Minibinder variants against a Cellvibrionales YqcC family protein

The target was a YqcC family protein from Cellvibrionales: MTDKHIAVANVLIDIEAALRELQLWETQPPPPEALASTQPFALDTLSFTQWLQFLFLPRMQQMVHQQAELPANCQIASLAEEYFRAQAVSGEALIIQLRRIDTLLNG

The starting binder was: MSEKIRKRFRKLKEEDPEIFDEAVRILRERGGPAAIHEALFKDMKLGIKMAEIYFLLKLSRNQ

Predicted complex (target, then binder):
Amino acid sequence: MTDKHIAVANVLIDIEAALRELQLWETQPPPPEALASTQPFALDTLSFTQWLQFLFLPRMQQMVHQQAELPANCQIASLAEEYFRAQAVSGEALIIQLRRIDTLLNG
Amino acid sequence: MSEKIRKRFRKLKEEDPEIFDEAVRILRERGGPAAIHEALFKDMKLGIKMAEIYFLLKLSRNQ
């Protein structure tokens, strides 16, 4: 496992911890219809933080475990900034960790 | 649409116009969550870009 994969693995742990701190960590996955939605740009049931928890984190953990080539050019932190601004709620605990993973993946 | 969201779209397109255009095309043709989920496992870079675009668009519609 490379230094980059180790650093990413540690940030993934911190992302989960941040979601828990913000009380955004859910105990059940979204319903199958939320994941199966084919509505283009329409409102549906999958939220940004559900995508992080149920799709992004598990896939990144798998790629780290397999020492696979990691994705590049991520701007997830800026999306999180806009998400929490729209909610009028502080997401700083999560945004800090997403800046770390964006930096690692872009570096 | 807020200026911050516009800046985010510009940065996404400038960073890699080809993957940006491909992500928009797929989202228009196949919709959101299902296409994002499928892409995440076939081409994670594309899947992440599709998610970034999709959720920014959702935010712009809600503002």

All structures and changes in binding described here came from a model's predictions for each variant, and none was measured.

The first variant made the edits Y54F/F55V in helix 4 of the starting binder, the initial reference for comparison. Y54 had only grazed target F41, A42 and D44, whereas F55 nestled among target L46, S47, F48, W51 and L79. The variant ranked far worse, and the model could not place it reliably on the target. Valine was probably too small for this largely hydrophobic pocket, although the two edits were not separated.

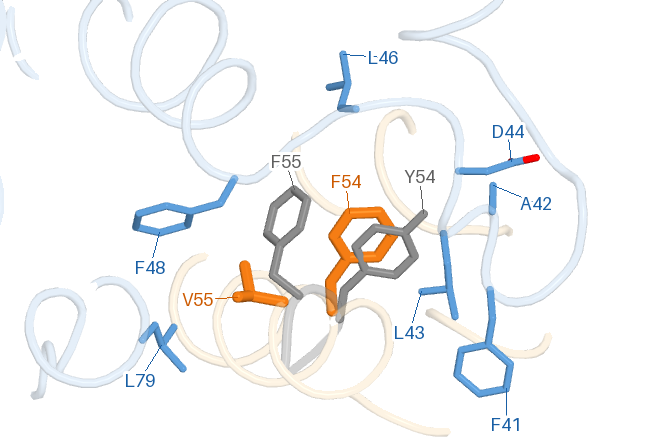
Y54F/F55V near target F41, L46, F48 and L79, with old side chains in gray, new ones in orange and target residues in blue. Only one of the repeated predictions is pictured each time, with dashes for its possible hydrogen bonds; the text counts only contacts that most of the models share.

E52M replaced a helix 4 glutamate that lay against target Q75 and hydrogen-bonded to its backbone. The calculation favored the edit, and this variant became the reference. Methionine reached target W51, I76 and L79, while binder K49 lost its hydrogen bond to the backbone of target N73. Covering that nonpolar patch apparently outweighed the lost polar contacts.

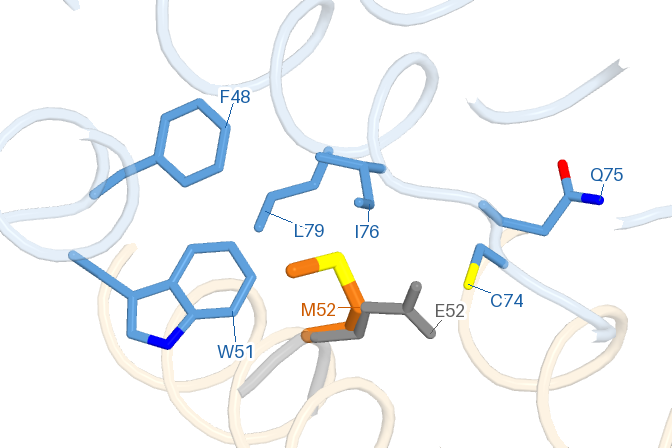
E52M beside target W51, Q75, I76 and L79.

In helix 1, R8L removed an arginine that hydrogen-bonded to the backbone of target S78 and formed salt bridges with target E81 and E82. It ranked better and was carried forward. Leucine settled against target Q75, S78 and L79, and binder M52 exchanged its contact with target W51 for one with Q75. A compact nonpolar side chain may suit this spot better than a long charged one, since exposed salt bridges often contribute little.

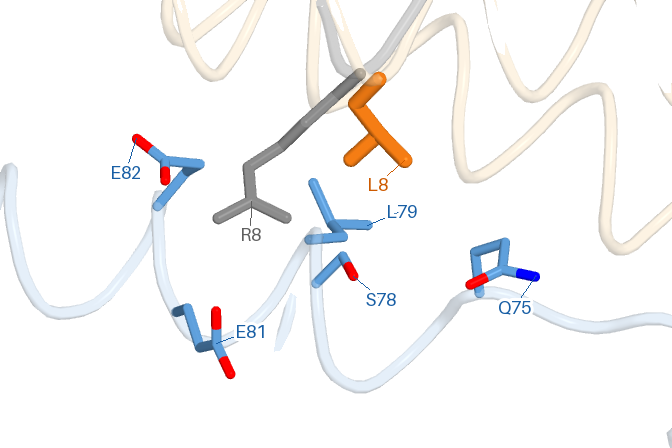
R8L with target Q75, S78, L79, E81 and E82.

K4R/M52E changed a helix 1 lysine that touched target E82 and R85, and took away the methionine lying on target Q75, I76 and L79. The pair was predicted to stabilize the complex and gave the new reference. R4 formed a salt bridge with target E82 despite staying near the positive R85, and E52 regained its hydrogen bond to the Q75 backbone. Neither edit can be credited alone, so this did not establish that glutamate was preferable to methionine.

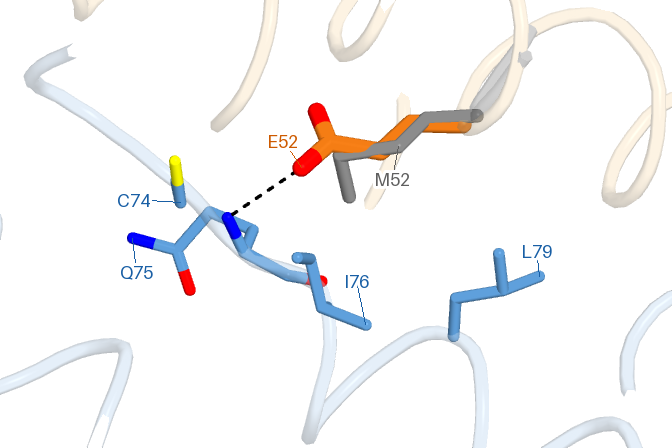
The M52E edit beside target C74, Q75, I76 and L79.

K11S shortened a helix 1 lysine that rested on target Q75. The ranking hardly moved, and the reference was kept. Serine hydrogen-bonded to Q75, and binder E52 gained a hydrogen bond to the backbone of target I76. One modest set of contacts seems to have substituted for another.

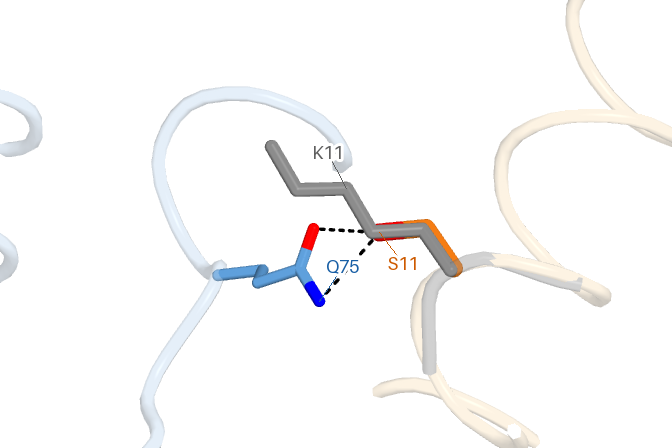
K11S next to target Q75.

E52Q put a neutral amide in place of the glutamate that leaned on target Q75 and bonded to its backbone. This variant ranked lower than the reference. Glutamine kept the hydrogen bond but not the packing, while binder I5, L12 and K49 lost contacts with target E82, Q75 and N73, respectively. The hydrogen bond alone was evidently insufficient. Because neutral methionine had done well earlier, looser packing is a likelier explanation than a strict need for charge.

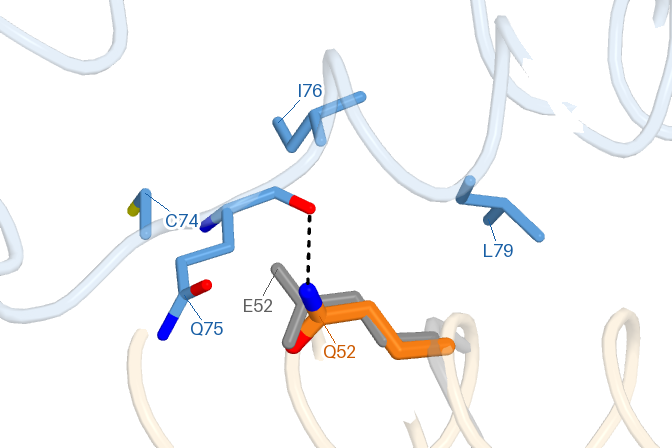
E52Q with target C74, Q75, I76 and L79.

L56M altered a helix 4 leucine in contact with target L79 and E82. The edit was predicted to be harmful. Methionine still touched L79 but no longer E82, suggesting that branched leucine filled this space better than a linear, more flexible chain.

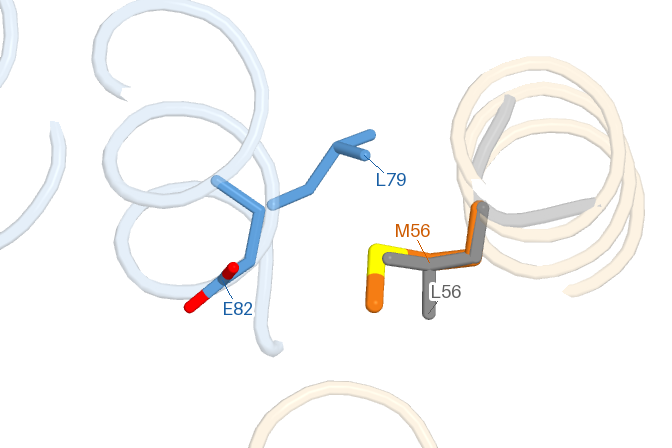
L56M near target L79 and E82.

A51Q/E52Q changed neighboring helix 4 residues, the alanine facing target W51 and the glutamate bonded to target Q75. The calculation strongly disfavored the pair. Q51 hydrogen-bonded to W51 and Q52 kept the bond to Q75, but binder I5, L8 and L12 lost their respective contacts with target E82, S78 and Q75. Since E52Q alone had cost less, the larger residue at position 51 probably added to the damage by crowding the tryptophan.

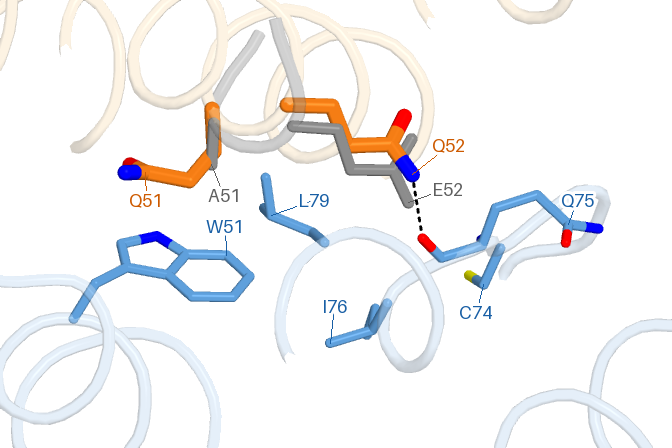
A51Q/E52Q alongside target W51, Q75, I76 and L79.

L8Y introduced an aromatic ring where the helix 1 leucine sat on target S78. It ranked far below the reference. Tyrosine hydrogen-bonded to the backbone of target Q75 and L79 and touched S78, L79 and E82, while binder I5 lost contact with E82. The added contacts do not explain so large a drop, though the ring may have been too bulky for helix 1 to sit comfortably.

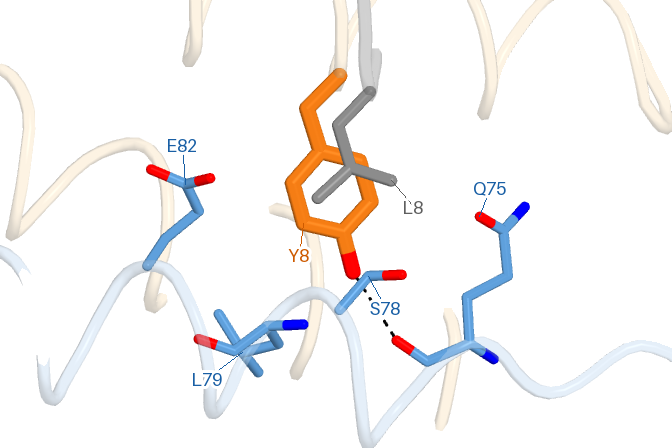
L8Y among target Q75, S78, L79 and E82.

A51I placed a branched hydrophobic residue at the alanine that faced target W51. This was predicted to destabilize the complex greatly. Isoleucine still touched W51, but binder P33 and I48 lost contact with target L46 and F56, respectively, and a backbone hydrogen bond between binder A34 and target L35 disappeared. Taken with the glutamine result, this suggests that extra bulk here, polar or not, pries the surfaces apart.

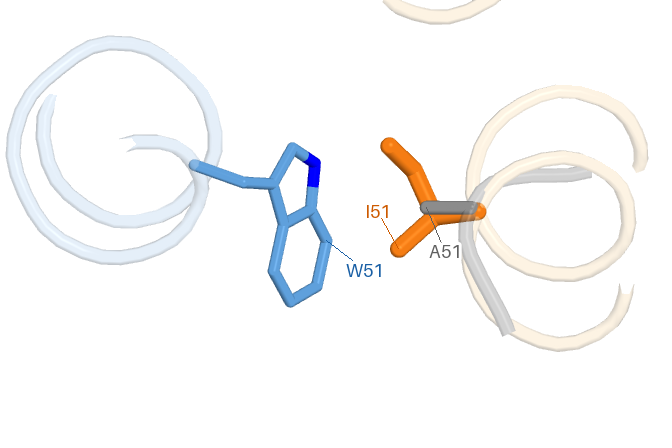
A51I facing target W51.

In helix 3, P33S replaced a proline tucked against target L35, S37 and L46. The variant ranked worse. Serine stayed in touch with L35 and L46 and added hydrogen bonds to the backbone of target A34 and S37. These presumably did not make up for proline's nonpolar ring and the rigidity it lends the backbone.

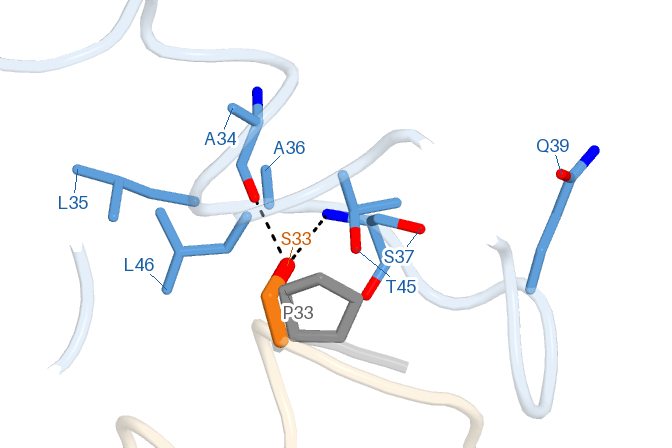
P33S with target A34, L35, S37 and L46.

I5H exchanged the helix 1 isoleucine lying along target E82 for histidine. The calculation disfavored it. Histidine kept that contact and hydrogen-bonded to E82, but binder L56 came away from target L79. The aliphatic side chain may have supported the surrounding packing in a way the polar ring could not.

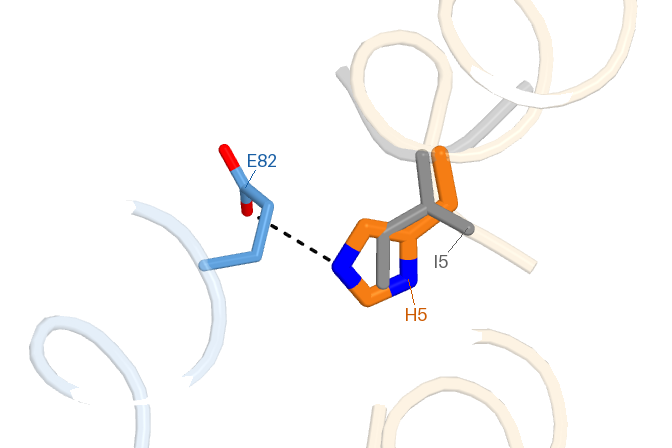
I5H beside target E82.

F55N put a small polar residue in place of the helix 4 ring surrounded by target L46, S47, F48, W51 and L79. It ranked far worse. No dependable binding arrangement emerged, so new contacts could not be assigned. This single edit pointed to F55 as a hydrophobic anchor, whose loss could also have accounted for the Y54F/F55V result.

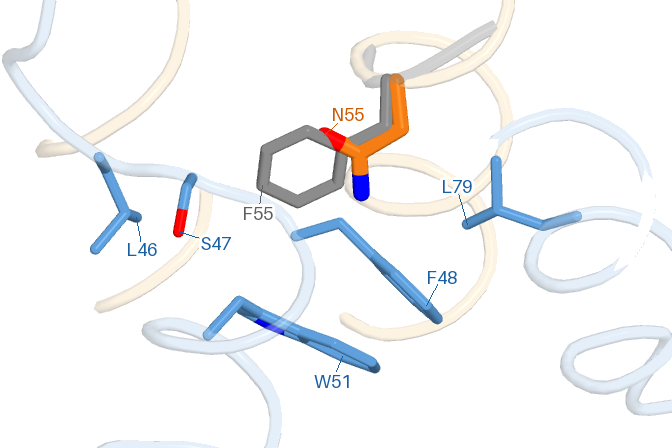
F55N laid onto the reference's pose, with target L46, S47, F48, W51 and L79.

R4S/H37N changed the helix 1 arginine that paired with target E82 close to R85, and the helix 3 histidine resting on target L55. Together they were predicted to be harmless but no improvement, so the reference stood. S4 hydrogen-bonded to both E82 and R85, and N37 still touched L55. Losing the salt bridge may have been offset by relief of charge repulsion, although opposing effects of the two edits cannot be excluded.

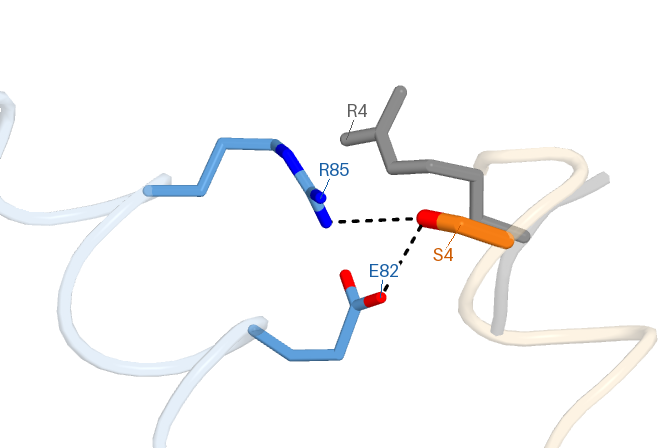
The R4S edit near target E82 and R85.

I5D brought aspartate to the position where isoleucine lay against target E82. The edit was predicted to be very harmful. The packing vanished, leaving two negative charges close together. Repulsion on top of lost nonpolar contact would explain why aspartate fared worse than histidine.

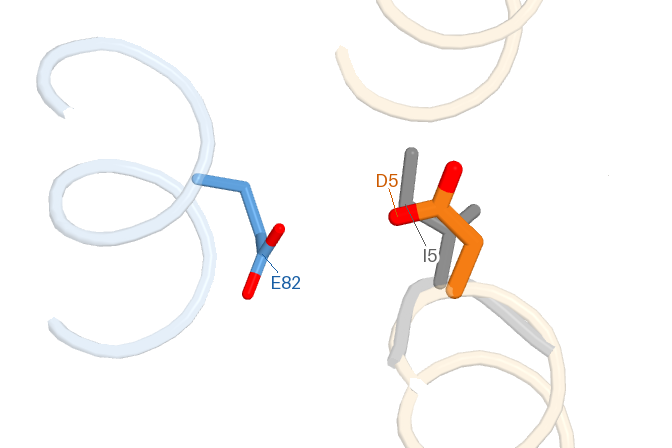
I5D next to target E82.

L12Q swapped a helix 1 leucine touching target Q75 for glutamine. It ranked about level with the reference and was not adopted. Glutamine only brushed Q75, and binder I5 and P33 lost contacts with target E82 and L35, respectively. Elsewhere, binder Y54 gained a hydrogen bond and K58 a salt bridge with target D44. Either these shifts balanced or the leucine had contributed little.

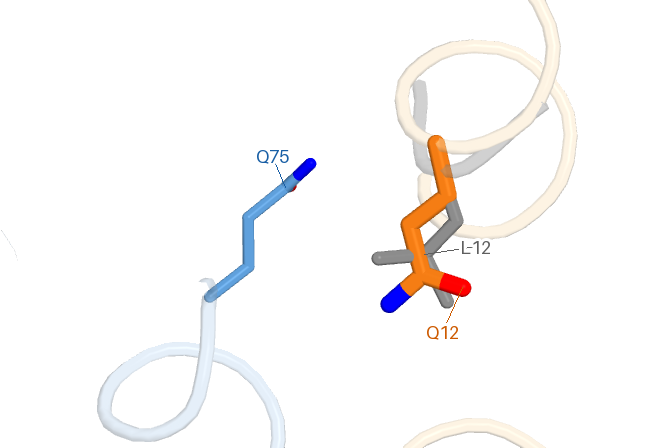
L12Q beside target Q75.

K11I/K58R replaced two lysines, one in helix 1 that rested on target Q75 and one in helix 4 that touched target F41 and hydrogen-bonded to the L46 backbone. The calculation was essentially indifferent, and the reference remained. Both new residues preserved those contacts, and R58 also reached target D44. Arginine plausibly did the same job as lysine, while position 11 again appeared tolerant.

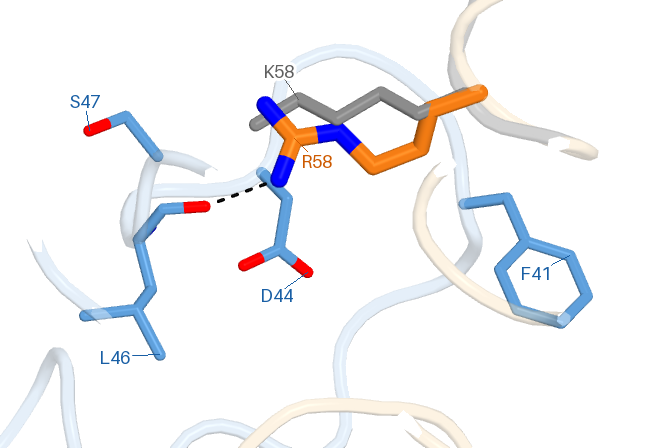
The K58R edit with target F41, D44, L46 and S47.

E52G removed the helix 4 side chain that lay on target Q75 and bonded to its backbone. The variant ranked far lower. Glycine made only marginal contact with target L79, and binder I5, I48 and K49 lost contacts with target E82, I76 and N73, respectively. New contacts from binder Y54 to target A42 and L43 did not compensate. Glycine probably left a gap and may also have weakened the helix.

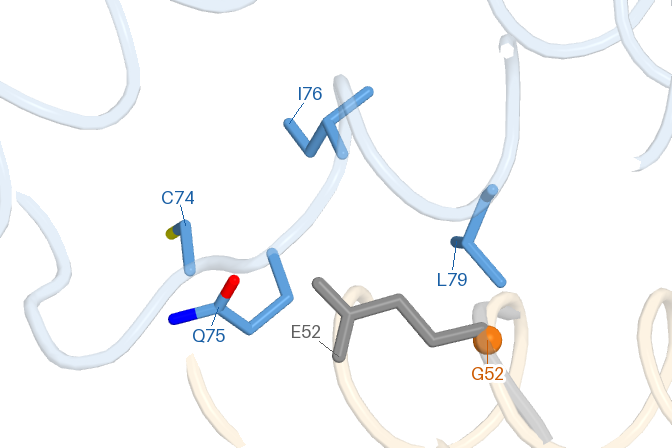
E52G near target C74, Q75, I76 and L79.

The best design overall was the reference established by K4R/M52E. It differed from the starting binder only by K4R/R8L, ranked far better than it, and had a confidently predicted interface. Its sequence was: MSERIRKLFRKLKEEDPEIFDEAVRILRERGGPAAIHEALFKDMKLGIKMAEIYFLLKLSRNQ

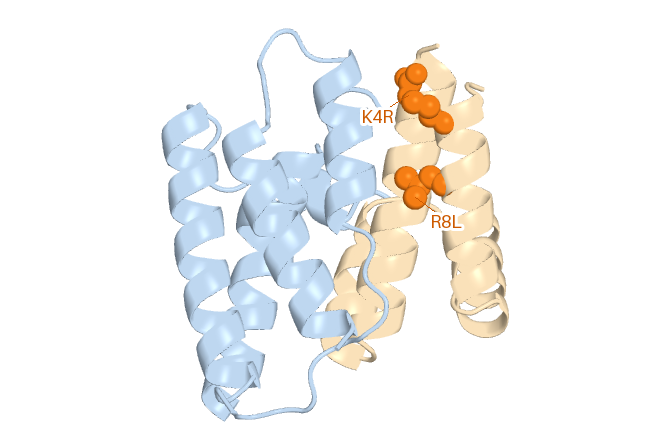
The whole final complex, with the target in pale blue, the binder in pale orange and the side chains changed by K4R/R8L as orange spheres.

Overall, the predictions favored a binder anchored by helix 4, with phenylalanine at position 55 in the pocket lined by target L46, F48, W51 and L79, a small alanine at 51 against target W51, and leucine at 56. Position 52 called for a side chain that packed well, either glutamate on target Q75 or methionine reaching I76 and L79. Binder M44 and I48 covered the nonpolar surface around target F56 and P71, and binder A34 made backbone hydrogen bonds with target L35 and S37, but these positions were never varied.

Outside helix 4, the calculation preferred proline at binder position 33, isoleucine at 5 and leucine at 8. Arginine at 4 paired with target E82 but appeared replaceable, and the substitutions tried at 11, 12, 37 and 58 were tolerated, some tested only in pairs. The predictions argued against shrinking F55, enlarging A51, putting tyrosine at 8, using glutamine or glycine at 52, and placing an acid at 5 beside target E82. Added hydrogen bonds repeatedly failed to make up for losing a well-fitting nonpolar side chain.